The chemical problem at this site was a mixed surface: aliphatic side chains, which cost little to desolvate, lay among lysines, arginines and glutamates, which need water or a polar partner. The target was the FAD-binding PCMH-type domain of UDP-N-acetylenolpyruvoylglucosamine reductase from Phenylobacterium zucineum, and the binder was a nanobody that approached it mainly through CDR3.

Target: RVGGPADVIFLPEDEDDLAAFLKALPAEVPVTVLGVGSNTLVRDGGVDGVVIRLGKAFAKVEPRGEGRLYAGAAALDAVVAREAGKAGIAGLEFYRGVPGTIGGALVMNAGCYGAETKDVLVEAYALTRAGERLTLSNADLGYSYRKSARAAAEPLIFLGALFEGRPDDPAAIEARMAEITERREKTQPI

Starting nanobody: QVQLVESGGGSVQAGGSLRLSCAASGNISRIYMMGWFRQGPGKEREGVASINTRDGQAYYTDSVKGRFTISQDNAKNTIYLQMNSLKPEDTAMYFCAGSDVYFEDVDLDNNYEYWGRGTQVTVSS

Here is the predicted structure of the unmutated complex.
């Protein structure tokens, strides 16, 4: 059933390590990328093929100037909202209310409170299953409600994304995020 | 804001035990996660253990599993790190950290916003 190493967990050191691993892995071996908090599925019957767990090298959050911010696929949505706000980048506050990681948000066009990933995404960075690098524009991802047509059509391993918001006063951004935080606490977030 | 103050560091021979404490004060009602990081001489800071302050769920880096235990005292807004079977490689400055975001990972510094000044642990052979 498994075409390569049976039920292997891979923890890449960086993007180059991940790409090299994928290039060496036979094409028929299934690959599953774990986000934070998916441990129970791996335990319950195993996962065919290889499970990839993205670590701190994939969790960076870095302002890039001109209202732009880079986030790795393993970065938490809520952390991205926080860091954008500190940098005076408005428009990303909704991520405070979105559970999970940027990688998941890129697949699902995740959103809440009237905003979603397509509203703020400039481009996403990914590897194909074969280990080839892609830069995917907002349009390339083919977003609709809670779906990316491109991600549905081809197994992609997201590395990160570049976001763009609007300059605004950090205090005003923090006030909007505080409102979201209060709403989450009333509804018992996780 | 939130203040984190570590205590309990010191010197001990290999095989010994120490208990670190981290008292949190200020606007702590929104702290969901607390944890311990350490930085040895010439090394990058690494996560050691973390705890969800709401339900007590704890997470550990592999090198300390079975030897270290993170715990909390609800009444005192304090977390602890019980360190048993200490090894020379555990020698480091130990930092307490806190976050208003829930997560299960131990080693992601970016997930933590509040940091203490650290307490030194030295394990001699």
């Amino acid at each position: 059933r498994v075409g390569g190493p049976a039920d292997v967990i891979f923890l890449p050191e960086d993007e180059d390590d991940l790409a090299a691993f994928l290039k060496a892995l036979p094409a028929e071996v299934p690959v599953t990328v774990l986000g934070v908090g998916s441990n129970t599925l791996v335990r319950d019957g195993g996962v065919d093929g290889v499970v990839i767990r993205l670590g701190k090298a994939f969790a960076k959050v870095e302002p890039r100037g001109e209202g732009r911010l880079y986030a790795g696929a393993a970065a938490l949505d809520a952390v991205v909202a926080r860091e954008a706000g500190k940098a005076g980048i408005a428009g990303l506050e909704f991520y405070r209310g979105v559970p999970g990681t940027i990688g998941g948000a890129l697949v699902m066009n995740a959103g809440c409170y009237g905003a979603e990933t397509k509203d703020v995404l400039v481009e996403a960075y990914a590897l194909t299953r074969a280990g080839e690098r892609l830069t995917l524009s907002n349009a390339d991802l083919g977003y609709s409600y809670r779906k990316s047509a491109r991600a549905a059509a081809e197994p992609l391993i997201f590395l990160g994304a570049l976001f763009e918001g609007r300059p605004d006063d950090p205090a005003a951004i923090e006030a909007r995020m505080a409102e979201i935080t209060e709403r989450r606490e009333k509804t018992q977030p996780i | 804001q939130v203040q984190l103050v570590e205590s309990g560091g010191g010197s001990v021979q290999a095989g010994g035990s120490l208990r670190l404490s981290c008292a949190a004060s200020g606007n702590i009602s929104r702290i969901y996660m607390m944890g311990w990081f350490r930085q040895g001489p010439g090394k990058e800071r690494e996560g050691v253990a973390s705890i969800n302050t709401r339900d007590g769920q704890a997470y550990y880096t592999d090198s300390v599993k079975g030897r270290f235990t993170i715990s909390q005292d609800n009444a005192k807004n304090t977390i602890y790190l019980q360190m048993n079977s200490l090894k020379p490689e555990d020698t480091a400055m130990y930092f307490c950290a806190g976050s208003d975001v829930y997560f299960e990972d131990v080693d992601l510094d970016n997930n933590y916003e509040y940091w203490g000044r650290g307490t030194q642990v030295t394990v001699s052979s």

Numbering is sequential along each chain, with no antibody scheme. All structures and outcomes came from computational prediction, not from experiment. Each mutant was built on and compared with the reference, meaning the best design up to that point.

## Mutant 1

Y102R+N110M, both in CDR3, was predicted to be beneficial and became the reference. Binder N110 had hydrogen-bonded to the backbone of target A59. Methionine instead packed against helical V79 and E83, keeping the backbone hydrogen bond to R82. At 102, arginine gave up tyrosine's contact with target I190, and binder R30 now sat near the like-charged target R96. Nonpolar burial by M110 plausibly outweighed these costs, though it was not tested alone.

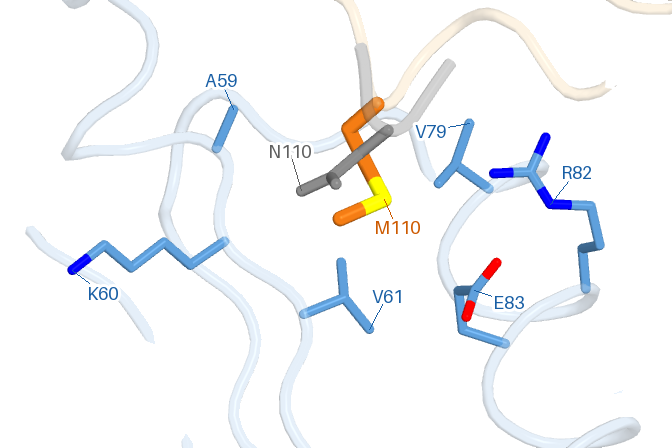
N110M beside target A59, V79, R82 and E83, with the old side chain gray, the new one orange and target residues blue. In every panel, a dashed line is a polar contact in that particular model; the text follows the consensus of the predictions, so the two can differ.

## Mutant 2

With D100E+N111D in CDR3, computed binding went down sharply. No reliable pose emerged, so only the old contacts offered clues: binder D100 had formed a salt bridge with target R96, and N111 had rested on L76. A longer acid might have misaligned the bridge, or a charge beside leucine might have been costly to desolvate.

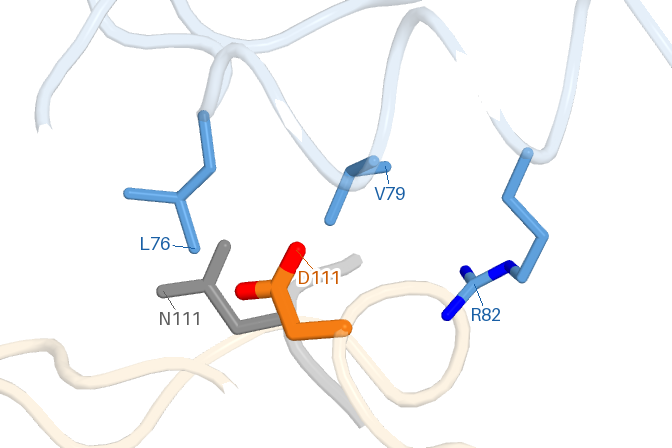
N111D with target L76, V79 and R82.

## Mutant 3

I28T+D109E was predicted to be neutral. CDR1 position 28 had no stable target contact with either side chain. In CDR3, lengthening D109 lost its salt bridge to target K56, while binder D105 and L108 picked up V36 and M110 slipped off E83. The bridge seemed dispensable, or at least replaceable.

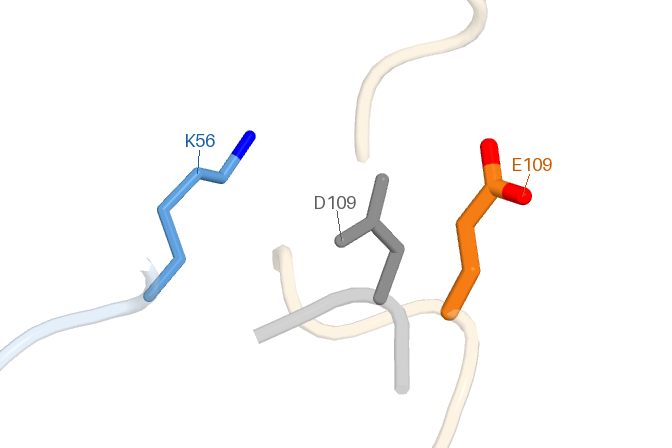
D109E near target K56.

## Mutant 4

D100L+D105W+L108R was predicted to bind far more weakly, and the complex could not be modelled with confidence. These CDR3 changes removed the acid paired with target R96, added bulk at 105, which had lacked a steady contact, and put a positive charge where leucine had lain against target K56. Any of them could have been responsible.

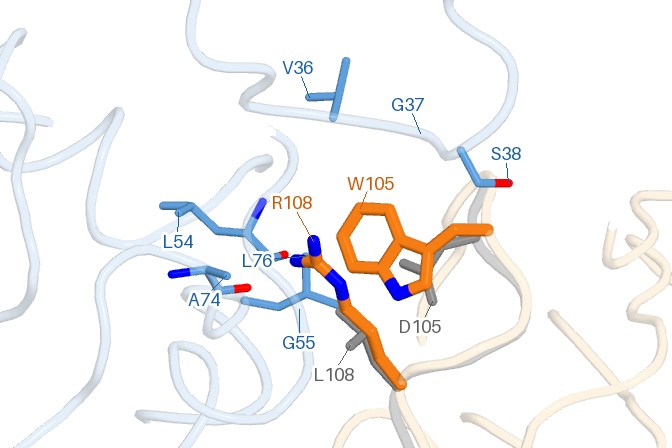
L108R and D105W laid onto the reference pose, near target V36, G37, G55 and L76.

## Mutant 5

E104H+L108H left computed binding about level. Binder E104 had only grazed target S38 and N39, whereas histidine packed on G37. H108 kept the contact with K56, added V36 and G55, and hydrogen-bonded to the K56 backbone. The extra contacts brought no net gain, perhaps because burying polar rings has its own cost.

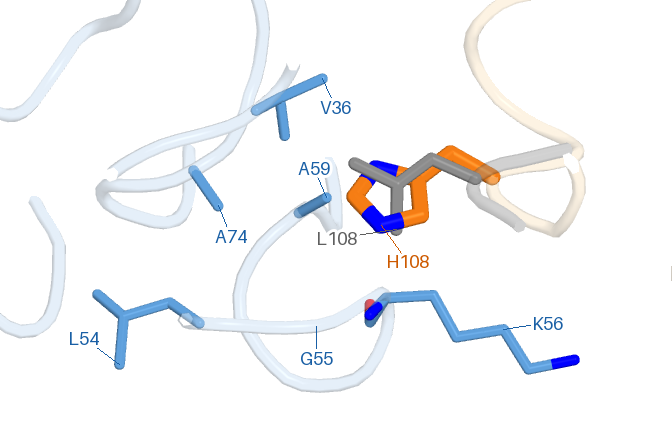
L108H with target V36, G55 and K56.

## Mutant 6

D109P+M110D was predicted to be deleterious. Proline still touched target K56 but could not form a salt bridge. D110 abandoned V79 and E83 for a salt bridge with K60, and binder D100 gained one with R82. Exposed ion pairs were probably poor compensation for methionine's packing, although proline might also have strained the loop.

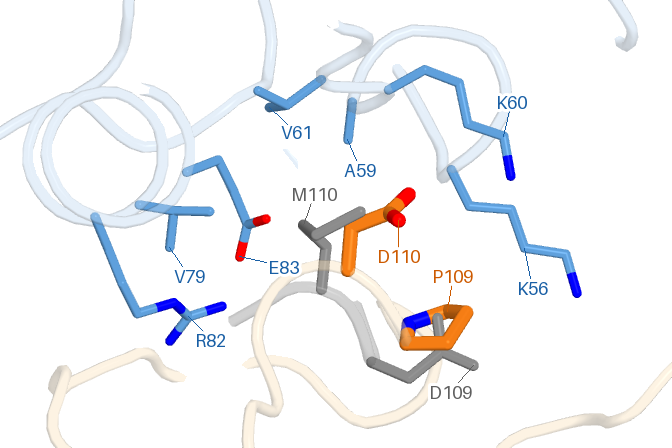
M110D and D109P among target K56, K60, V79, R82 and E83.

## Mutant 7

Computed binding fell steeply with F103K+D105T, leaving no dependable pose. Binder F103 had packed on target L76, while D105 had no lasting partner. Replacing an aromatic ring with a charged amine against leucine was the likelier cause, but the two changes were not separated.

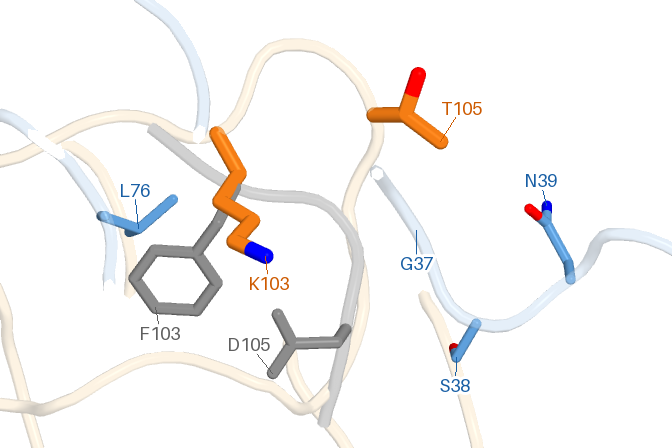
F103K and D105T laid onto the reference pose, near target G37, S38, N39 and L76.

## Mutant 8

E104W+D105I+N111M was predicted to be strongly deleterious and gave no trustworthy complex. The two binder acids had made little or no target contact, and N111 had lain against L76. Methionine would seem a reasonable neighbor for leucine, so the old contacts did not explain the loss. These polar residues may have helped to shape CDR3.

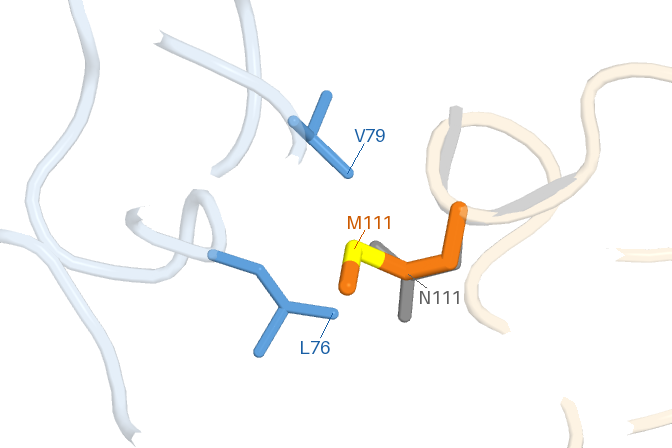
N111M laid onto the reference pose, beside target L76 and V79.

## Mutant 9

For Y32F+N111D, the prediction was much weaker binding, with no convincing pose. The CDR1 change only removed a hydroxyl from a residue without steady target contact. Suspicion therefore fell on N111D, shared with mutant 2, which swapped a neutral amide for a charge next to target L76.

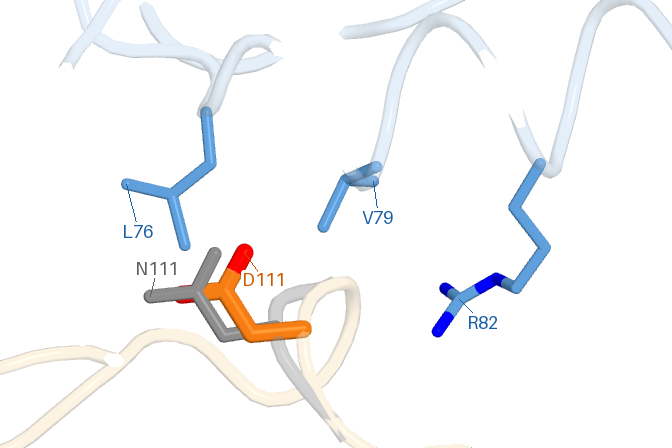
N111D near target L76, V79 and R82.

## Mutant 10

R30K+Y32I+L108V was predicted to bind far more tightly and became the reference. In CDR1, K30 no longer crowded target R96 with a like charge, and position 32 stayed out of contact. In CDR3, valine packed on target K56 as leucine had, and binder D107 added packing there. Reduced repulsion or a better-seated loop could have helped, but these modest shifts did not fully explain so large a gain.

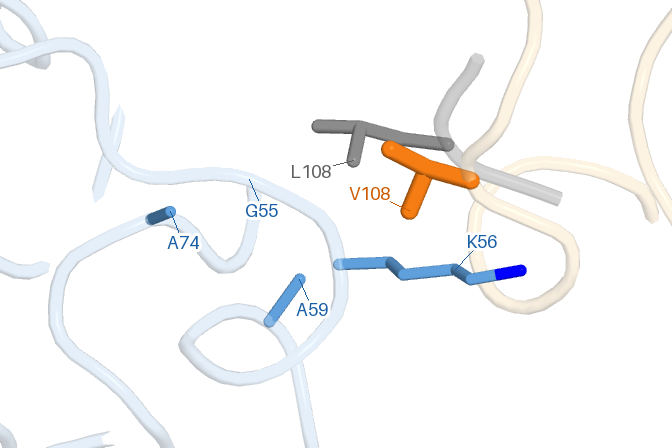
L108V with target G55, K56, A59 and A74.

## Mutant 11

V108L+M110N, which restored two starting residues, sent computed binding far down. L108 touched target K56 and A59, N110 recovered its hydrogen bond to the A59 backbone, and binder D109 bridged to K56. Lost was methionine's packing on V61, V79 and E83. Since the CDR1 changes remained, the result showed that V108, M110 or both mattered to the prediction.

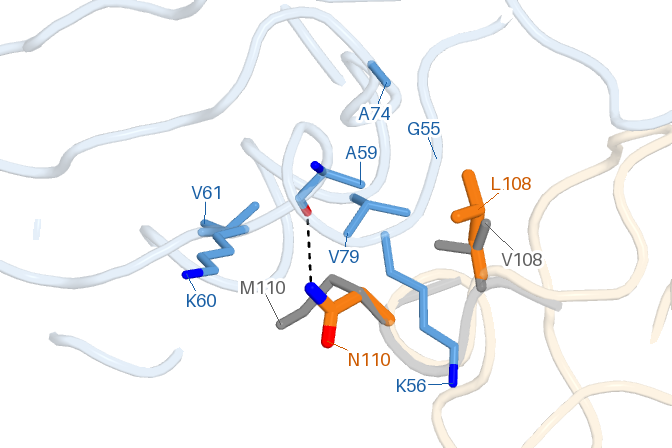
M110N and V108L among target K56, A59, V61 and V79.

## Mutant 12

R102V+D109W+Y112E was predicted to weaken binding severely, and no pose was credible. These CDR3 residues had only brushed target L76, K56 and R82, respectively, so lost contacts hardly accounted for the result. Such different side chains might have disturbed the loop's own fold.

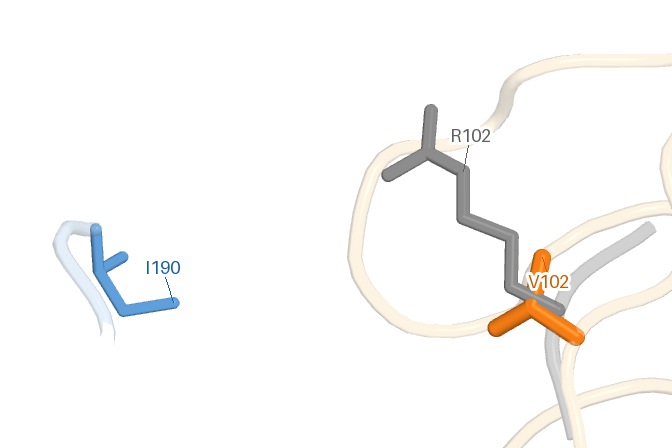
R102V shown with target I190.

## Mutant 13

With R54Y+V101A, computed binding went down. In CDR2, R54 had been at the fringe of target E185, and tyrosine packed on I190 instead. In CDR3, alanine lost valine's contact with A78 and only skimmed L76. Leaving that nonpolar spot underfilled may have cost more than the tyrosine returned.

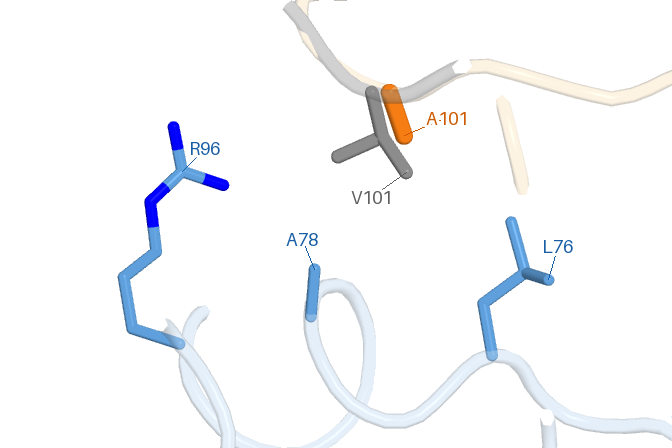
V101A with target L76, A78 and R96.

## Mutant 14

R54K+D109P+N111L was predicted to be heavily deleterious, with no well-defined complex. Binder R54 and D109 had been marginal contacts of target E185 and K56, whereas N111 had packed on L76. Leucine thus fared like aspartate and methionine at 111, hinting at a need for asparagine's particular shape and hydrogen bonding. Proline at 109 remained another suspect.

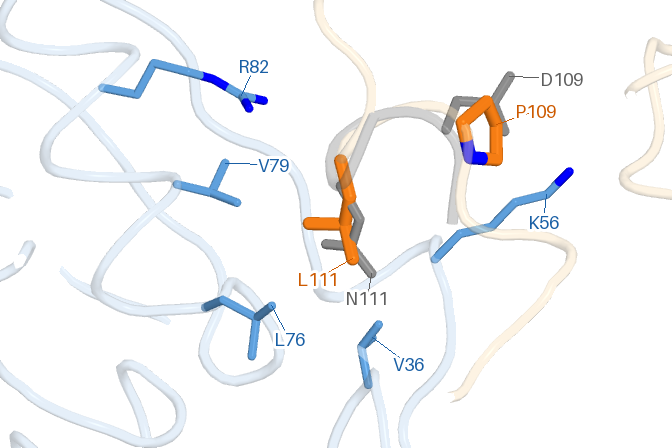
N111L and D109P near target K56, L76, V79 and R82.

## Mutant 15

R102Y+D109E+M110N was predicted to bind more weakly. Tyrosine grazed target L76 just as arginine had, and E109 lost touch with K56. N110 kept the backbone hydrogen bond to R82 but none of the packing on V61, V79 and E83. The backbone hydrogen bond between framework R45 and target K56 also disappeared. As D109E had been tolerated in mutant 3, losing methionine was the leading explanation.

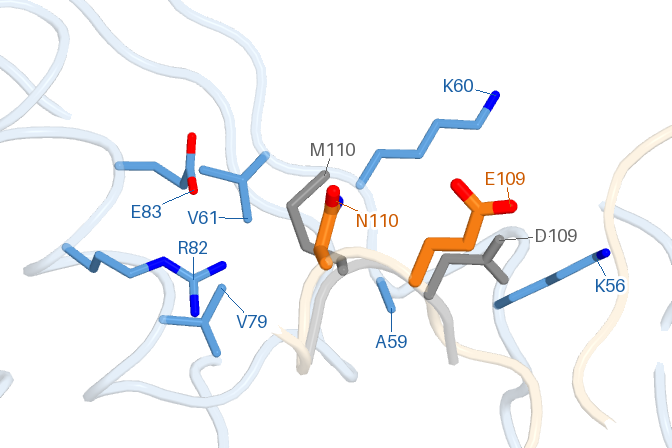
M110N and D109E among target K56, V61, V79, R82 and E83.

## Mutant 16

V101I+E113T, in CDR3, made no appreciable difference to computed binding, so the reference stayed. Isoleucine kept target A78 and reached V79, while threonine hydrogen-bonded to R82, on which glutamate had packed. Binder N111 came off L76, suggesting that this contact alone was not why asparagine seemed important.

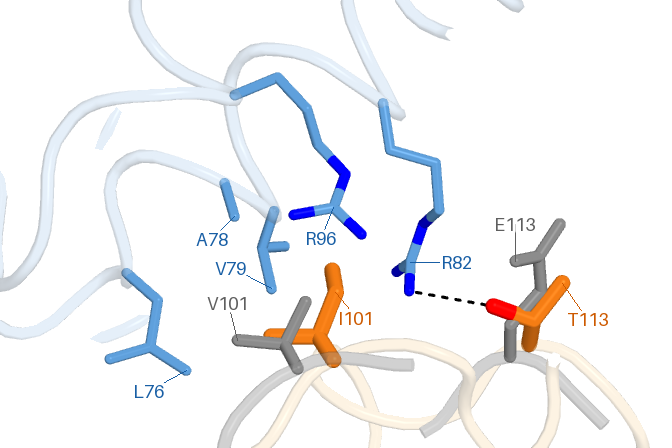
V101I and E113T with target L76, A78, V79 and R82.

## Mutant 17

R54H+V101R+E113Y was predicted to bind much more weakly and yielded no reliable pose. Binder R54 had hardly reached target E185, V101 had packed on A78, and E113 on R82. Arginine at 101 would have put a long cation in a small nonpolar spot near target R96, a plausible but unisolated cause.

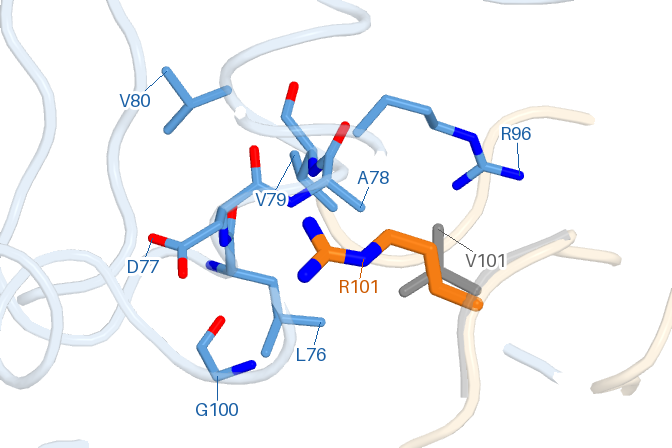
V101R laid onto the reference pose, near target L76, A78, V79 and R96.

## The resulting design and the target's preferences

The best design overall was mutant 10, carrying R30K+Y32I+Y102R+L108V+N110M. It was predicted to bind far more tightly than the start, with moderate confidence in the modelled interface.

Final nanobody: QVQLVESGGGSVQAGGSLRLSCAASGNISKIIMMGWFRQGPGKEREGVASINTRDGQAYYTDSVKGRFTISQDNAKNTIYLQMNSLKPEDTAMYFCAGSDVRFEDVDVDMNYEYWGRGTQVTVSS

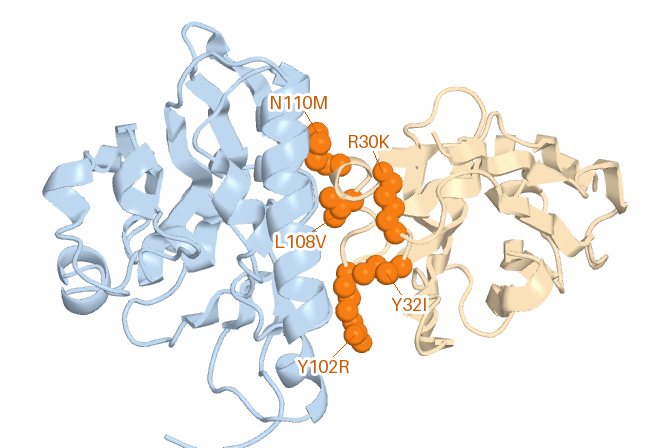
The final complex, with the target pale blue, the binder pale orange and side chains that differ from the start as orange spheres.

Every mutant combined changes, so the preferences at single positions were inferences. The predictions favored a nonpolar center in CDR3: methionine at 110 against target V61, V79 and E83, valine or isoleucine at 101 against A78, and phenylalanine at 103 against L76. Around it, they favored keeping binder D100 paired with target R96, and D107 paired with K56, with a compact valine at 108 alongside. Binder E104 on target T40, E113 on R82 and the backbone hydrogen bond from R45 to K56 completed the rim, where 104 and 113 tolerated some substitution.

The predictions also favored retaining asparagine at 111, since every mutant that replaced it lost its pose. They disfavored designs with positive charge at 101, 103 or 108, a short polar residue at 110, or proline at 109. Extra hydrogen bonds and salt bridges did not improve computed binding when the nonpolar packing at 110 was given up.